# Mutations in a minibinder against dienelactone hydrolase

The target was dienelactone hydrolase from Xanthomonas arboricola pv. pruni, possibly a single domain of the protein. Its binding site comprised a β-strand, the largely hydrophobic face of a neighbouring helix, and the adjoining loops.

Target sequence: MGHWTTLDTPDGQVAAWHATPTSSPRGGLVVIQEIFGVNEHIRAVADDYAARGYEVLAPAFFDLEEKDVQLPYDQESLQRGLALANAVGLERAVEVVKSAATLLGRAGKVGTVGYCWGGSVALLSAIRLGLPSVSYYGGRNTQLLDETPKRR

Starting minibinder, 92 residues: DEIIRLVMNALRQIFADSGFEDISDPSLPEDVAYFEDGERGNYVEIEHYEKDGIEYVDVDLYIVHPGQTDPDDFELLAKVHMRVSEVPMFVN

This is the structural model for those sequences.
């Protein structure tokens, strides 16, 4: 079960959904939002990984441009989400991931999982920060979770 | 077909902008690409494929440990799994 906290980054403070496991963590995980913000779906993803034993942070990347944005999954929100994601930019997004991962270092090895836009951020985090990462674009695809562990 | 080409080119650009060298054989189809960064010890495979009528692009990013020469031994660092028909490409 998660709760809101604050994450300090070089580019400003952002909210973050923080979910903790019931026992000693297996590691840390940064869950990276879609273009719709850290909405109910992303929070449920974070809580599910915490139930699997990870200490999780899901940063609200849009706070660097506009605070407290959570968007429904509809066409009007898609345009707004794209504009916010582009305004934040991938450079600042990777810095947010770095800040979250640094904080999560106490839980062991830290990785990321990202969805759509967050998938691009996750890939860049692997390239630039050396963080283990999994990215998902489109459709429902749980095969990577079943066949390839996210962290090792 | 054109969407696949755009996706593959955007991925090639991401790795080129990150300092990777394209080591793909020019005779290979545009469905595959390979990159390496000898200084960081990284190796990348990009593959387009079809499964059950759906077009996918996967990116596998590996760590190459000292002395390793067989890609089967490389340590997977990151995996991207992309369903092409639903991807707006984010480039930088």
């Amino acid at each position: 079960m998660g709760h809101w906290t604050t994450l300090d980054t070089p580019d400003g403070q952002v909210a973050a959904w923080h979910a903790t496991p019931t026992s000693s963590p297996r590691g840390g995980l940064v869950v990276i939002q879609e273009i719709f913000g850290v909405n109910e779906h992303i929070r449920a993803v974070a809580d599910d990984y915490a139930a699997r034993g990870y200490e999780v942070l899901a940063p609200a990347f849009f706070d660097l441009e506009e605070k407290d944005v959570q968007l429904p999954y509809d066409q009007e929100s898609l345009q707004r989400g794209l504009a916010l994601a582009n305004a934040v930019g991938l450079e600042r997004a990777v810095e947010v991931v770095k800040s979250a991962a640094t904080l999560l270092g106490r839980a062991g090895k830290v990785g990321t999982v990202g969805y759509c836009w967050g998938g691009s951020v996750a890939l860049l985090s692997a390239i630039r920060l050396g963080l283990p990462s999994v990215s998902y674009y489109g459709g429902r695809n749980t095969q990577l979770l079943d066949e390839t562990p996210k962290r090792r | 077909d054109e969407i696949i080409r755009l996706v593959m080119n955007a991925l090639r650009q991401i790795f080129a902008d990150s300092g990777f060298e394209d080591i793909s054989d020019p005779s290979l189809p545009e469905d595959v690409a390979y990159f390496e960064d000898g200084e960081r010890g990284n190796y990348v495979e990009i593959e387009h494929y079809e499964k059950d009528g759906i077009e996918y692009v996967d990116v596998d990013l590996y760590i190459v440990h000292p002395g390793q020469t067989d890609p089967d031994d490389f340590e997977l660092l990151a995996k991207v799994h992309m369903r092409v028909s639903e991807v707006p490409m984010f480039v930088n």

At the start, the binder's fourth strand paired through its backbone with target Ser133, Ser135 and Tyr137, while binder side chains covered Leu123, Ala126 and Ile127 on the target helix. Residues numbered above 100 belong to the target, and all others named here belong to the binder. All structures and binding outcomes were computed predictions, not measurements. Each design was made from the working design, meaning the best one up to that point.

## K79E/E86Y

Binder Lys79 made backbone hydrogen bonds with target Ser133 and Ser135, and Glu86, in the second helix, rested against Gly138. Versus the starting design, K79E/E86Y was predicted to bind worse. No reliable pose emerged, so it was unclear whether the charge reversal or the added ring was responsible.

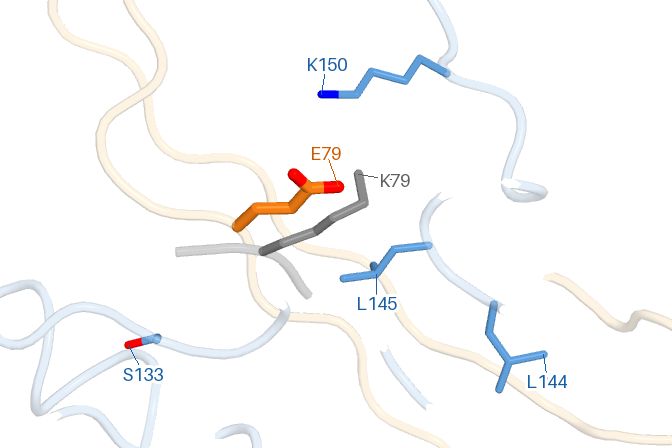
K79E near target Ser133, Leu144 and Lys150, with the old side chain gray, the new one orange and target residues blue. In every panel, a dashed line is a polar contact in that particular model; the text goes by what most predictions agree on, which may be fewer bonds.

## F15Y/R40L

Phe15, in the binder's first helix, lay against target Ile127, which the loop residue Arg40 only grazed. Predicted binding by the F15Y/R40L variant trailed far behind that of the working design. The binder could not be placed with confidence, and the effects of the new hydroxyl and the lost charge could not be separated.

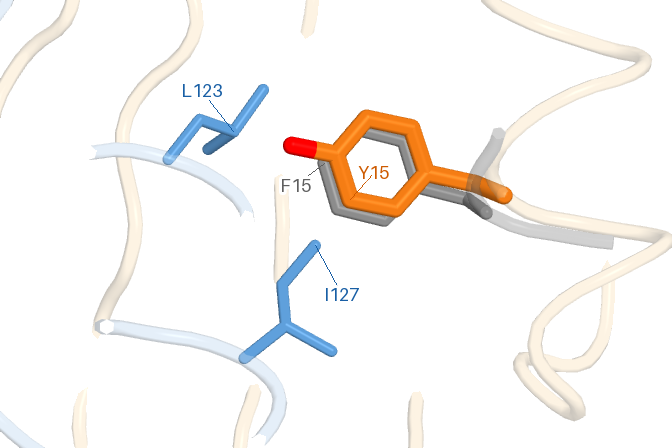
F15Y, overlaid on the earlier pose, with target Leu123 and Ile127.

## L77H/E86Y

Leu77, on the binder's pairing strand, touched target Ala126, Gly130, Leu131 and Pro132 and shared a backbone hydrogen bond with Ser133. Glu86 contacted Gly138. There was reason to expect that L77H/E86Y made binding weaker. Its pose was uncertain. Polar histidine may have suited the nonpolar patch poorly, although E86Y had now appeared in two losing designs.

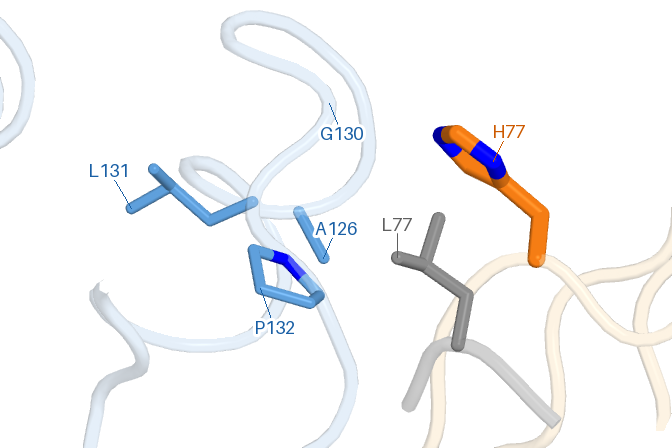
L77H beside target Ala126, Gly130, Leu131 and Pro132.

## A78M/F90Y

Binder Ala78 sat on the pairing strand against target Ser133, and Phe90, in the second helix, met Ser120. The predicted outcome of A78M/F90Y was a loss of binding. No dependable structure resulted. Methionine may have crowded the space between the target's strand and helix, but the tyrosine could also have contributed.

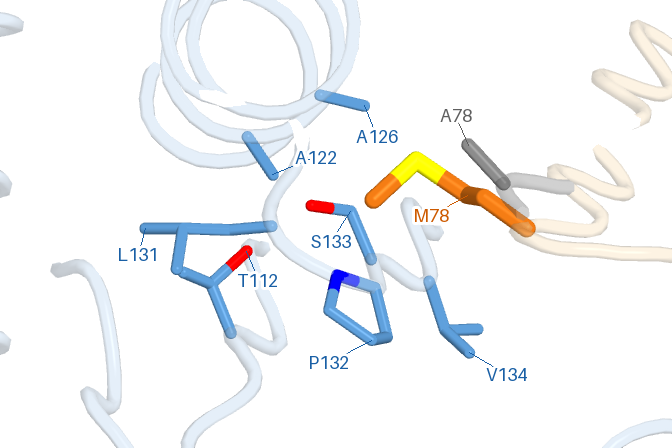
A78M, overlaid on the earlier pose, among target Ala122, Ala126, Leu131 and Ser133.

## F15W/L77F

Both mutations enlarged hydrophobic binder residues: Phe15 on target Ile127, and Leu77 on Ala126 and the Gly130–Pro132 loop. With F15W/L77F, affinity was expected to decrease. The binding mode was unresolved, leaving excess bulk at the end of the target helix as a tentative explanation.

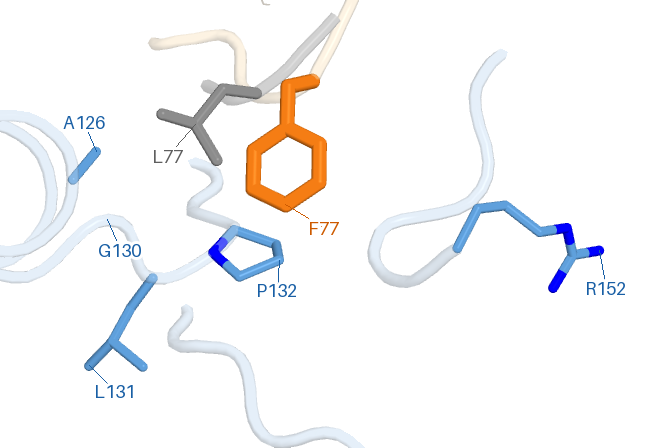
L77F, overlaid on the earlier pose, near target Ala126, Gly130 and Pro132.

## S18V/L77N

Ser18, in the binder's first helix, brushed target Ile127, while Leu77 covered Ala126 and the following loop. Versus the working design, S18V/L77N bound worse in the prediction, so the starting sequence remained in use. There was no trustworthy pose. Replacing leucine with a polar amide plausibly gave up hydrophobic contact, though that mutation was not tested alone.

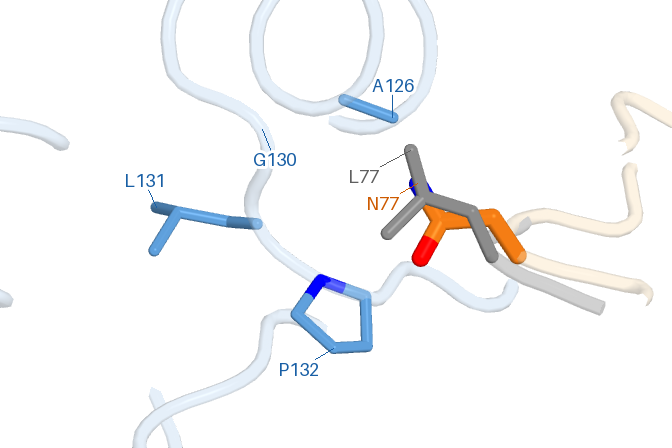
L77N with target Ala126, Gly130, Leu131 and Pro132.

## F15Y/K79L

Binder Phe15 contacted target Ile127, and Lys79 paired with Ser133 and Ser135 through its backbone. Predicted binding by the F15Y/K79L variant far surpassed that of the working design, and both mutations were carried forward.

The pose shifted. Tyr15 stayed on Ile127, and Leu79 kept the backbone bonds while adding contact with target Val134. Binder Ile14, Glu86 and Phe90 reached Ile127, Tyr137 and Leu123, respectively, whereas Leu61, Leu77 and Ala78 lost contact with Ala126, Pro132 and Ser133. Leucine may have been a better neighbour for the nonpolar valine than charged lysine, but neither mutation could be credited alone. F15Y had also been in a much poorer design, which showed how much the accompanying mutation mattered.

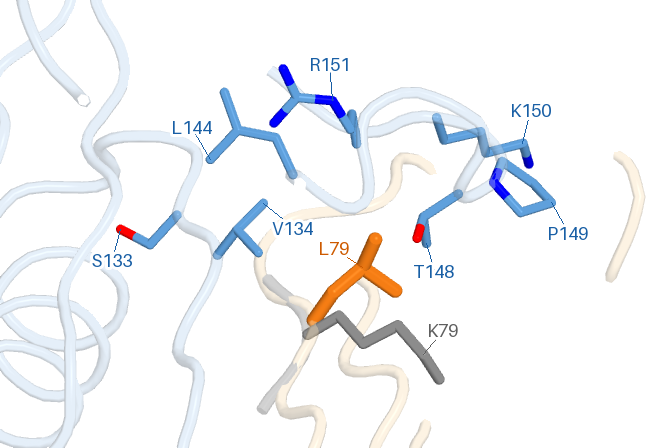
K79L near target Ser133, Val134, Leu144 and Lys150.

## F20W/D37N

Phe20 and Asp37 lay in binder loops, neither in lasting contact with the target. There was reason to expect that F20W/D37N made binding stronger, and it became the working design.

Trp20 settled against target Ile127, while Asn37 stayed out of the interface. Binder Ser18 now touched and hydrogen-bonded to Arg128, Arg40 gained a hydrogen bond to the Ile127 backbone, and Ile14 eased off Ile127. The larger indole probably reached a surface that phenylalanine could not, although an indirect effect of D37N remained possible.

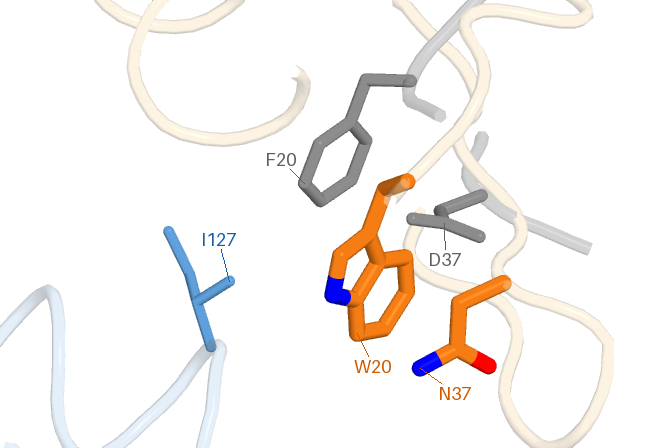
F20W/D37N with target Ile127, the old binder overlaid on the new pose.

## I14L/S18A

In the binder's first helix, Ile14 skimmed target Leu123, Leu124 and Ile127, and Ser18 hydrogen-bonded to Arg128. The computed outcome of I14L/S18A was a large loss of binding. Neither new residue held a contact. Alanine lacks serine's hydroxyl, so the missing bond to Arg128 was a likely cause, with the altered branching at position 14 perhaps adding to it.

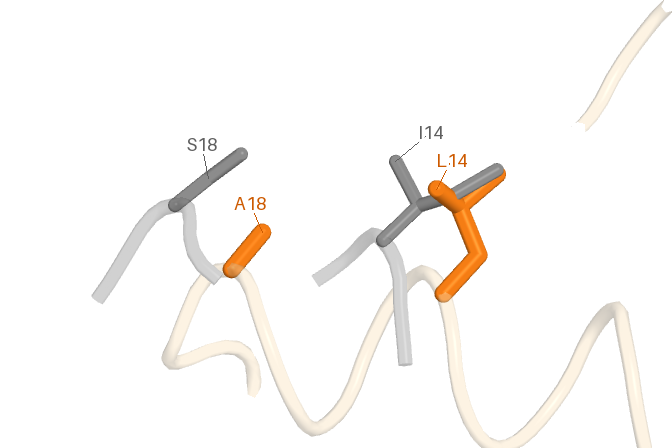
I14L/S18A, the old binder overlaid on the new pose, with no target residue near enough to draw.

## R40S/L61Y

Binder Arg40 hydrogen-bonded to the backbone of target Ile127 and Arg128. Leu61, on the third strand, lightly touched Leu123, Ala126 and Ile127. With R40S/L61Y, affinity was expected to fall sharply.

The binder moved, Ser40 made no stable contact, and Tyr61 only grazed Ile127. Ser18 and Trp20 also lost their target partners. Serine was probably too short to replace arginine at the end of the target helix, where backbone carbonyls tend to be exposed, though the tyrosine could also have displaced the binder.

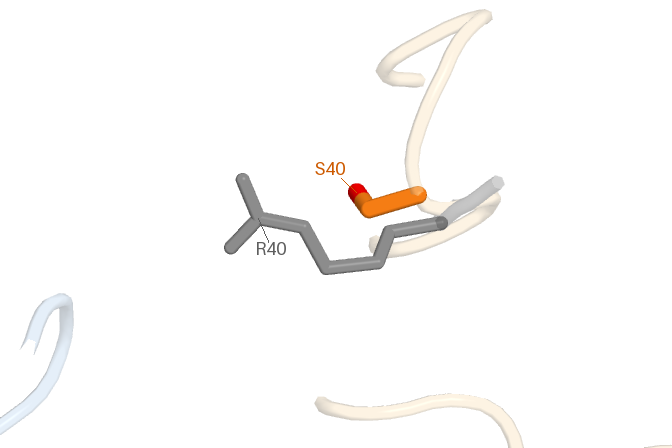
R40S, the old binder overlaid on the new pose, with no target residue within drawing range.

## V80W/M89Y

Val80, midway along the binder's pairing strand, nestled among target Leu123, Ser135 and Tyr137. Met89, in the second helix, touched Cys116 and Tyr137. Versus the working design, V80W/M89Y was predicted to bind far worse. No convincing pose was found, perhaps because the two aromatic rings could not be accommodated around Tyr137.

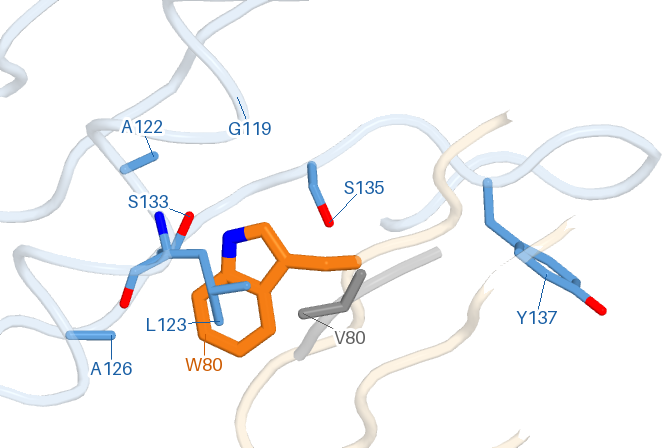
V80W among target Ala122, Leu123, Ser135 and Tyr137.

## M82E/R83H

Near the end of the pairing strand, binder Met82 lay against target Tyr137, while Arg83 made a backbone bond to it and touched Gly138. Modelled binding by the M82E/R83H variant fell far short of the working design's. Its placement was uncertain. Burying a carboxylate against an aromatic ring would plausibly be costly, but the histidine's share was unknown.

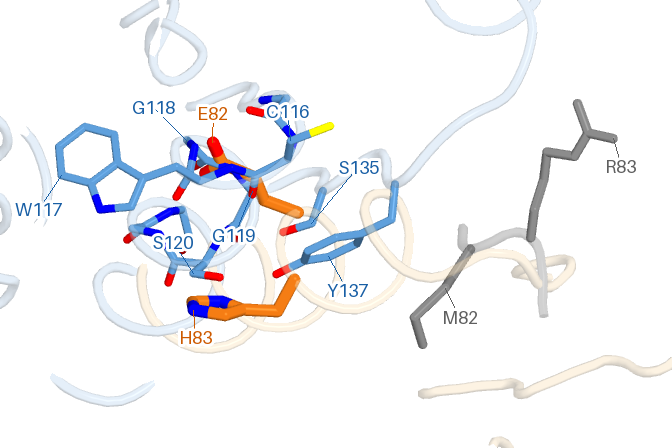
M82E/R83H, overlaid on the earlier pose, near target Cys116, Ser120, Ser135 and Tyr137.

## L77F/R83E

Binder Leu77 touched target Ala126, Gly130 and Pro132, and Arg83 touched Gly138. Their backbones bonded to Ser133 and Tyr137, respectively. There was reason to expect that L77F/R83E made binding neither stronger nor weaker, and the working design was retained.

Both backbone bonds survived. Phe77 kept Ala126 and Gly130 but not Pro132, Glu83 kept Gly138 and added a hydrogen bond to the Gly139 backbone, and binder Leu61 closed onto Leu123. Preserved strand pairing may explain the tolerance, or opposing effects may have cancelled.

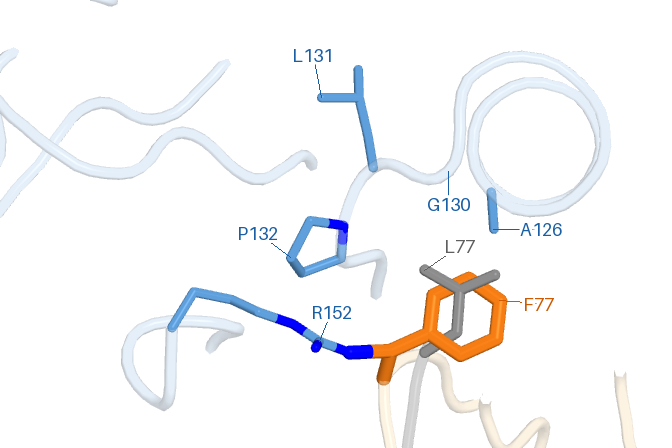
L77F beside target Ala126, Gly130, Leu131 and Pro132.

## A78I/L79T

Binder Ala78 contacted target Ser133 in the working design, and Leu79 made backbone bonds to Ser133 and Ser135. The predicted outcome of A78I/L79T was a large loss of binding.

Ile78 touched Ala122, Leu123, Ala126, Ser133 and Val134, yet Thr79 lacked the bond to Ser133. Binder Ser18, Leu77 and Val80 also lost their packing against Arg128, Pro132 and Leu123. Isoleucine may have acted as a wedge, gaining contacts at its neighbours' expense, while threonine offered less hydrophobic surface than leucine.

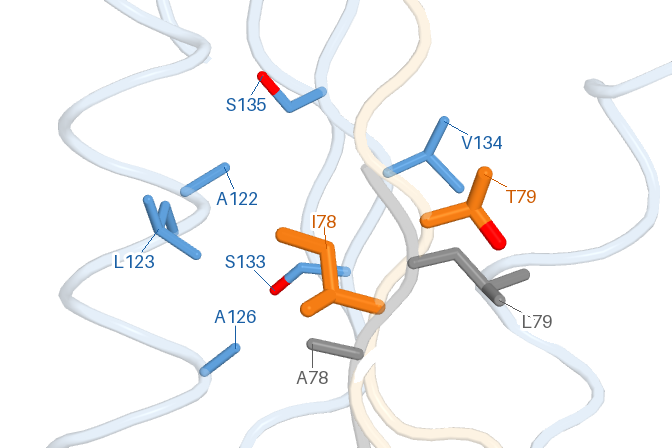
A78I/L79T with target Leu123, Ala126, Ser133, Val134 and Ser135.

## V80A/E86F

Binder Val80 filled the space by target Leu123, Ser135 and Tyr137, and Glu86 rested on Tyr137 and Gly138. With V80A/E86F, affinity was expected to drop steeply.

In a shifted pose, Ala80 scarcely reached Leu123 and Ser135, and Phe86 kept only Gly138. Binder Met89 left Tyr137, and target Arg128 lost its packing with Ser18 and its bond from Arg40. Alanine probably underfilled a space that tryptophan may have overfilled, though both came with another mutation.

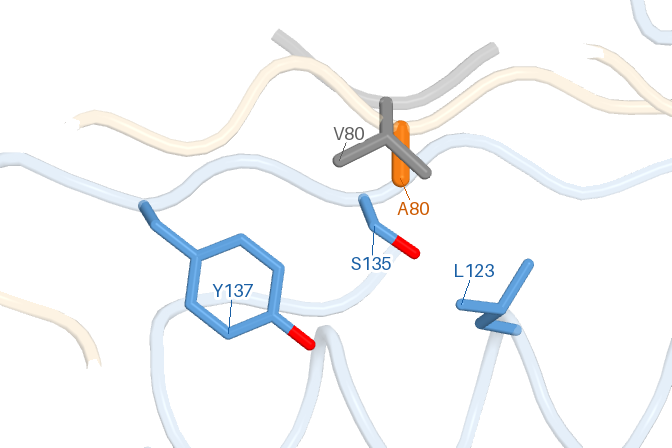
V80A with target Leu123, Ser135 and Tyr137.

## R40N/R83K

Binder Arg40 bonded to the backbone of target Ile127 and Arg128, while Arg83 paired with Tyr137 and touched Gly138. Versus the working design, R40N/R83K was computed to bind far worse.

Asn40 had no lasting contact, and Lys83 kept only its backbone bond. The binder shifted, bringing Val87 onto Tyr137 but pulling Ser18 from Arg128 and Trp20 from Ile127. The resemblance to R40S/L61Y suggested that arginine's reach at position 40 helped hold this cluster together.

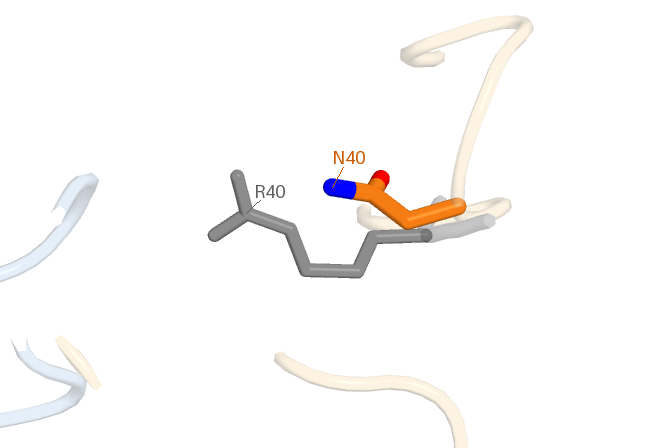
R40N, the old binder overlaid on the new pose, with no target residue close enough to show.

## A78Q/E86Q

Binder Ala78 lay against target Ser133, and Glu86 against Tyr137 and Gly138. Predicted binding by the A78Q/E86Q variant trailed that of the working design by a wide margin. Without a reliable pose, contacts could not explain the result. Crowding at position 78 would fit the methionine and isoleucine designs, but every design replacing Glu86 had also fared worse.

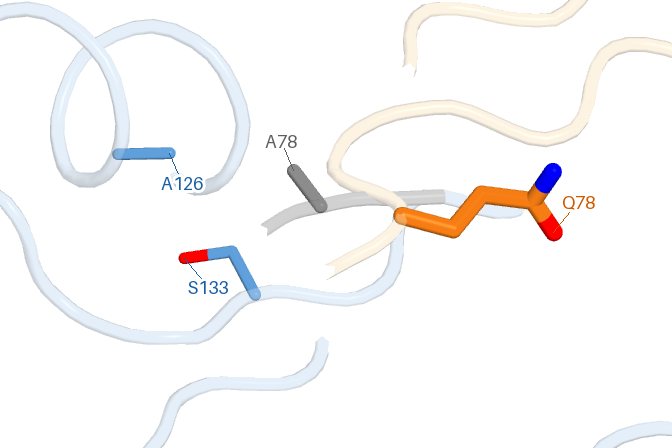
A78Q, overlaid on the earlier pose, with target Ala126 and Ser133.

## Y15L/K51E

Binder Tyr15 leaned on target Ile127, whereas Lys51, on the second strand, had no regular target contact. There was reason to expect that Y15L/K51E made binding weaker.

Leu15 still touched Ile127, and Glu51 stayed clear. However, binder Trp20 and Arg40 lost their contacts with Ile127, and Ser18 no longer packed against Arg128. An aromatic ring at position 15 may have supported these neighbours, although the charge reversal could have acted indirectly.

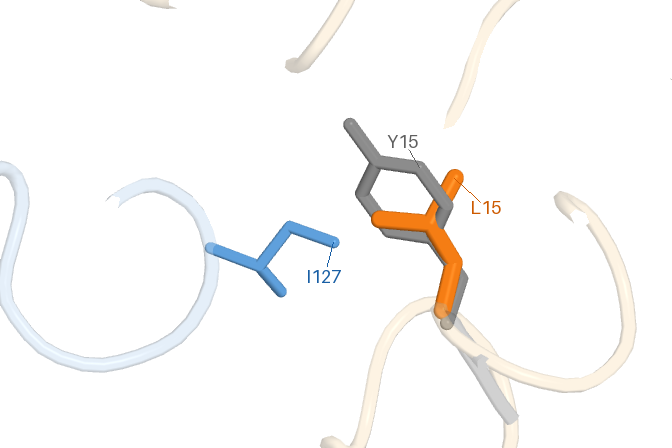
Y15L beside target Ile127.

## F15Y/F20W/D37N/K79L

The best design combined F15Y/K79L with F20W/D37N. It was predicted to bind far better than the starting design, and its interface was modelled with confidence.

Final sequence: DEIIRLVMNALRQIYADSGWEDISDPSLPEDVAYFENGERGNYVEIEHYEKDGIEYVDVDLYIVHPGQTDPDDFELLALVHMRVSEVPMFVN

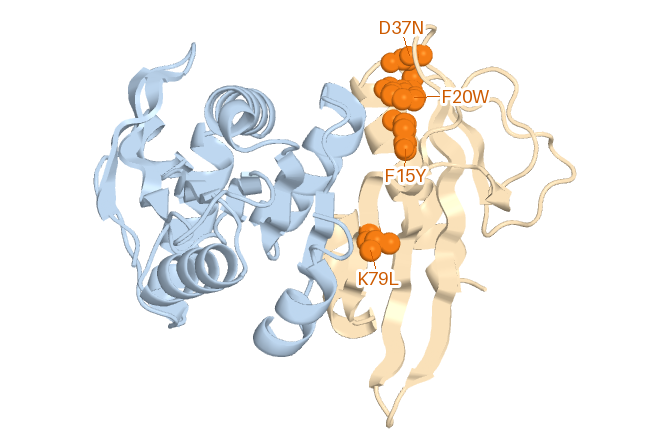
The final complex, with the target pale blue, the binder pale orange and the F15Y/F20W/D37N/K79L side chains as orange spheres.

## What the target wanted from a binder

The predictions favored a binder strand whose backbone, at positions 77, 79, 81 and 83, paired with target Ser133, Ser135 and Tyr137. Its preferred side chains were a hydrophobic residue at 77, a small alanine at 78, leucine at 79, a medium-sized valine at 80 and a nonpolar methionine at 82. Phe77 and Glu83 were tolerated together. Binder Glu86, Met89 and Phe90 completed the packing around target Tyr137.

They also favored a second cluster at the end of the target helix. There, aromatic Tyr15 and Trp20 covered target Ile127, Ser18 hydrogen-bonded to Arg128, and the long Arg40 side chain reached the backbone of both.

Because mutations came in pairs, preferences at single positions were inferences. On that basis, the predictions argued against enlarging Ala78, making Val80 much larger or smaller, putting polar residues at 77 or a charge at 82, replacing Glu86, shortening Arg40, and removing the Ser18 hydroxyl or the ring at 15. Extra contacts at one position did not improve predicted binding when the strand pairing was weakened along with them.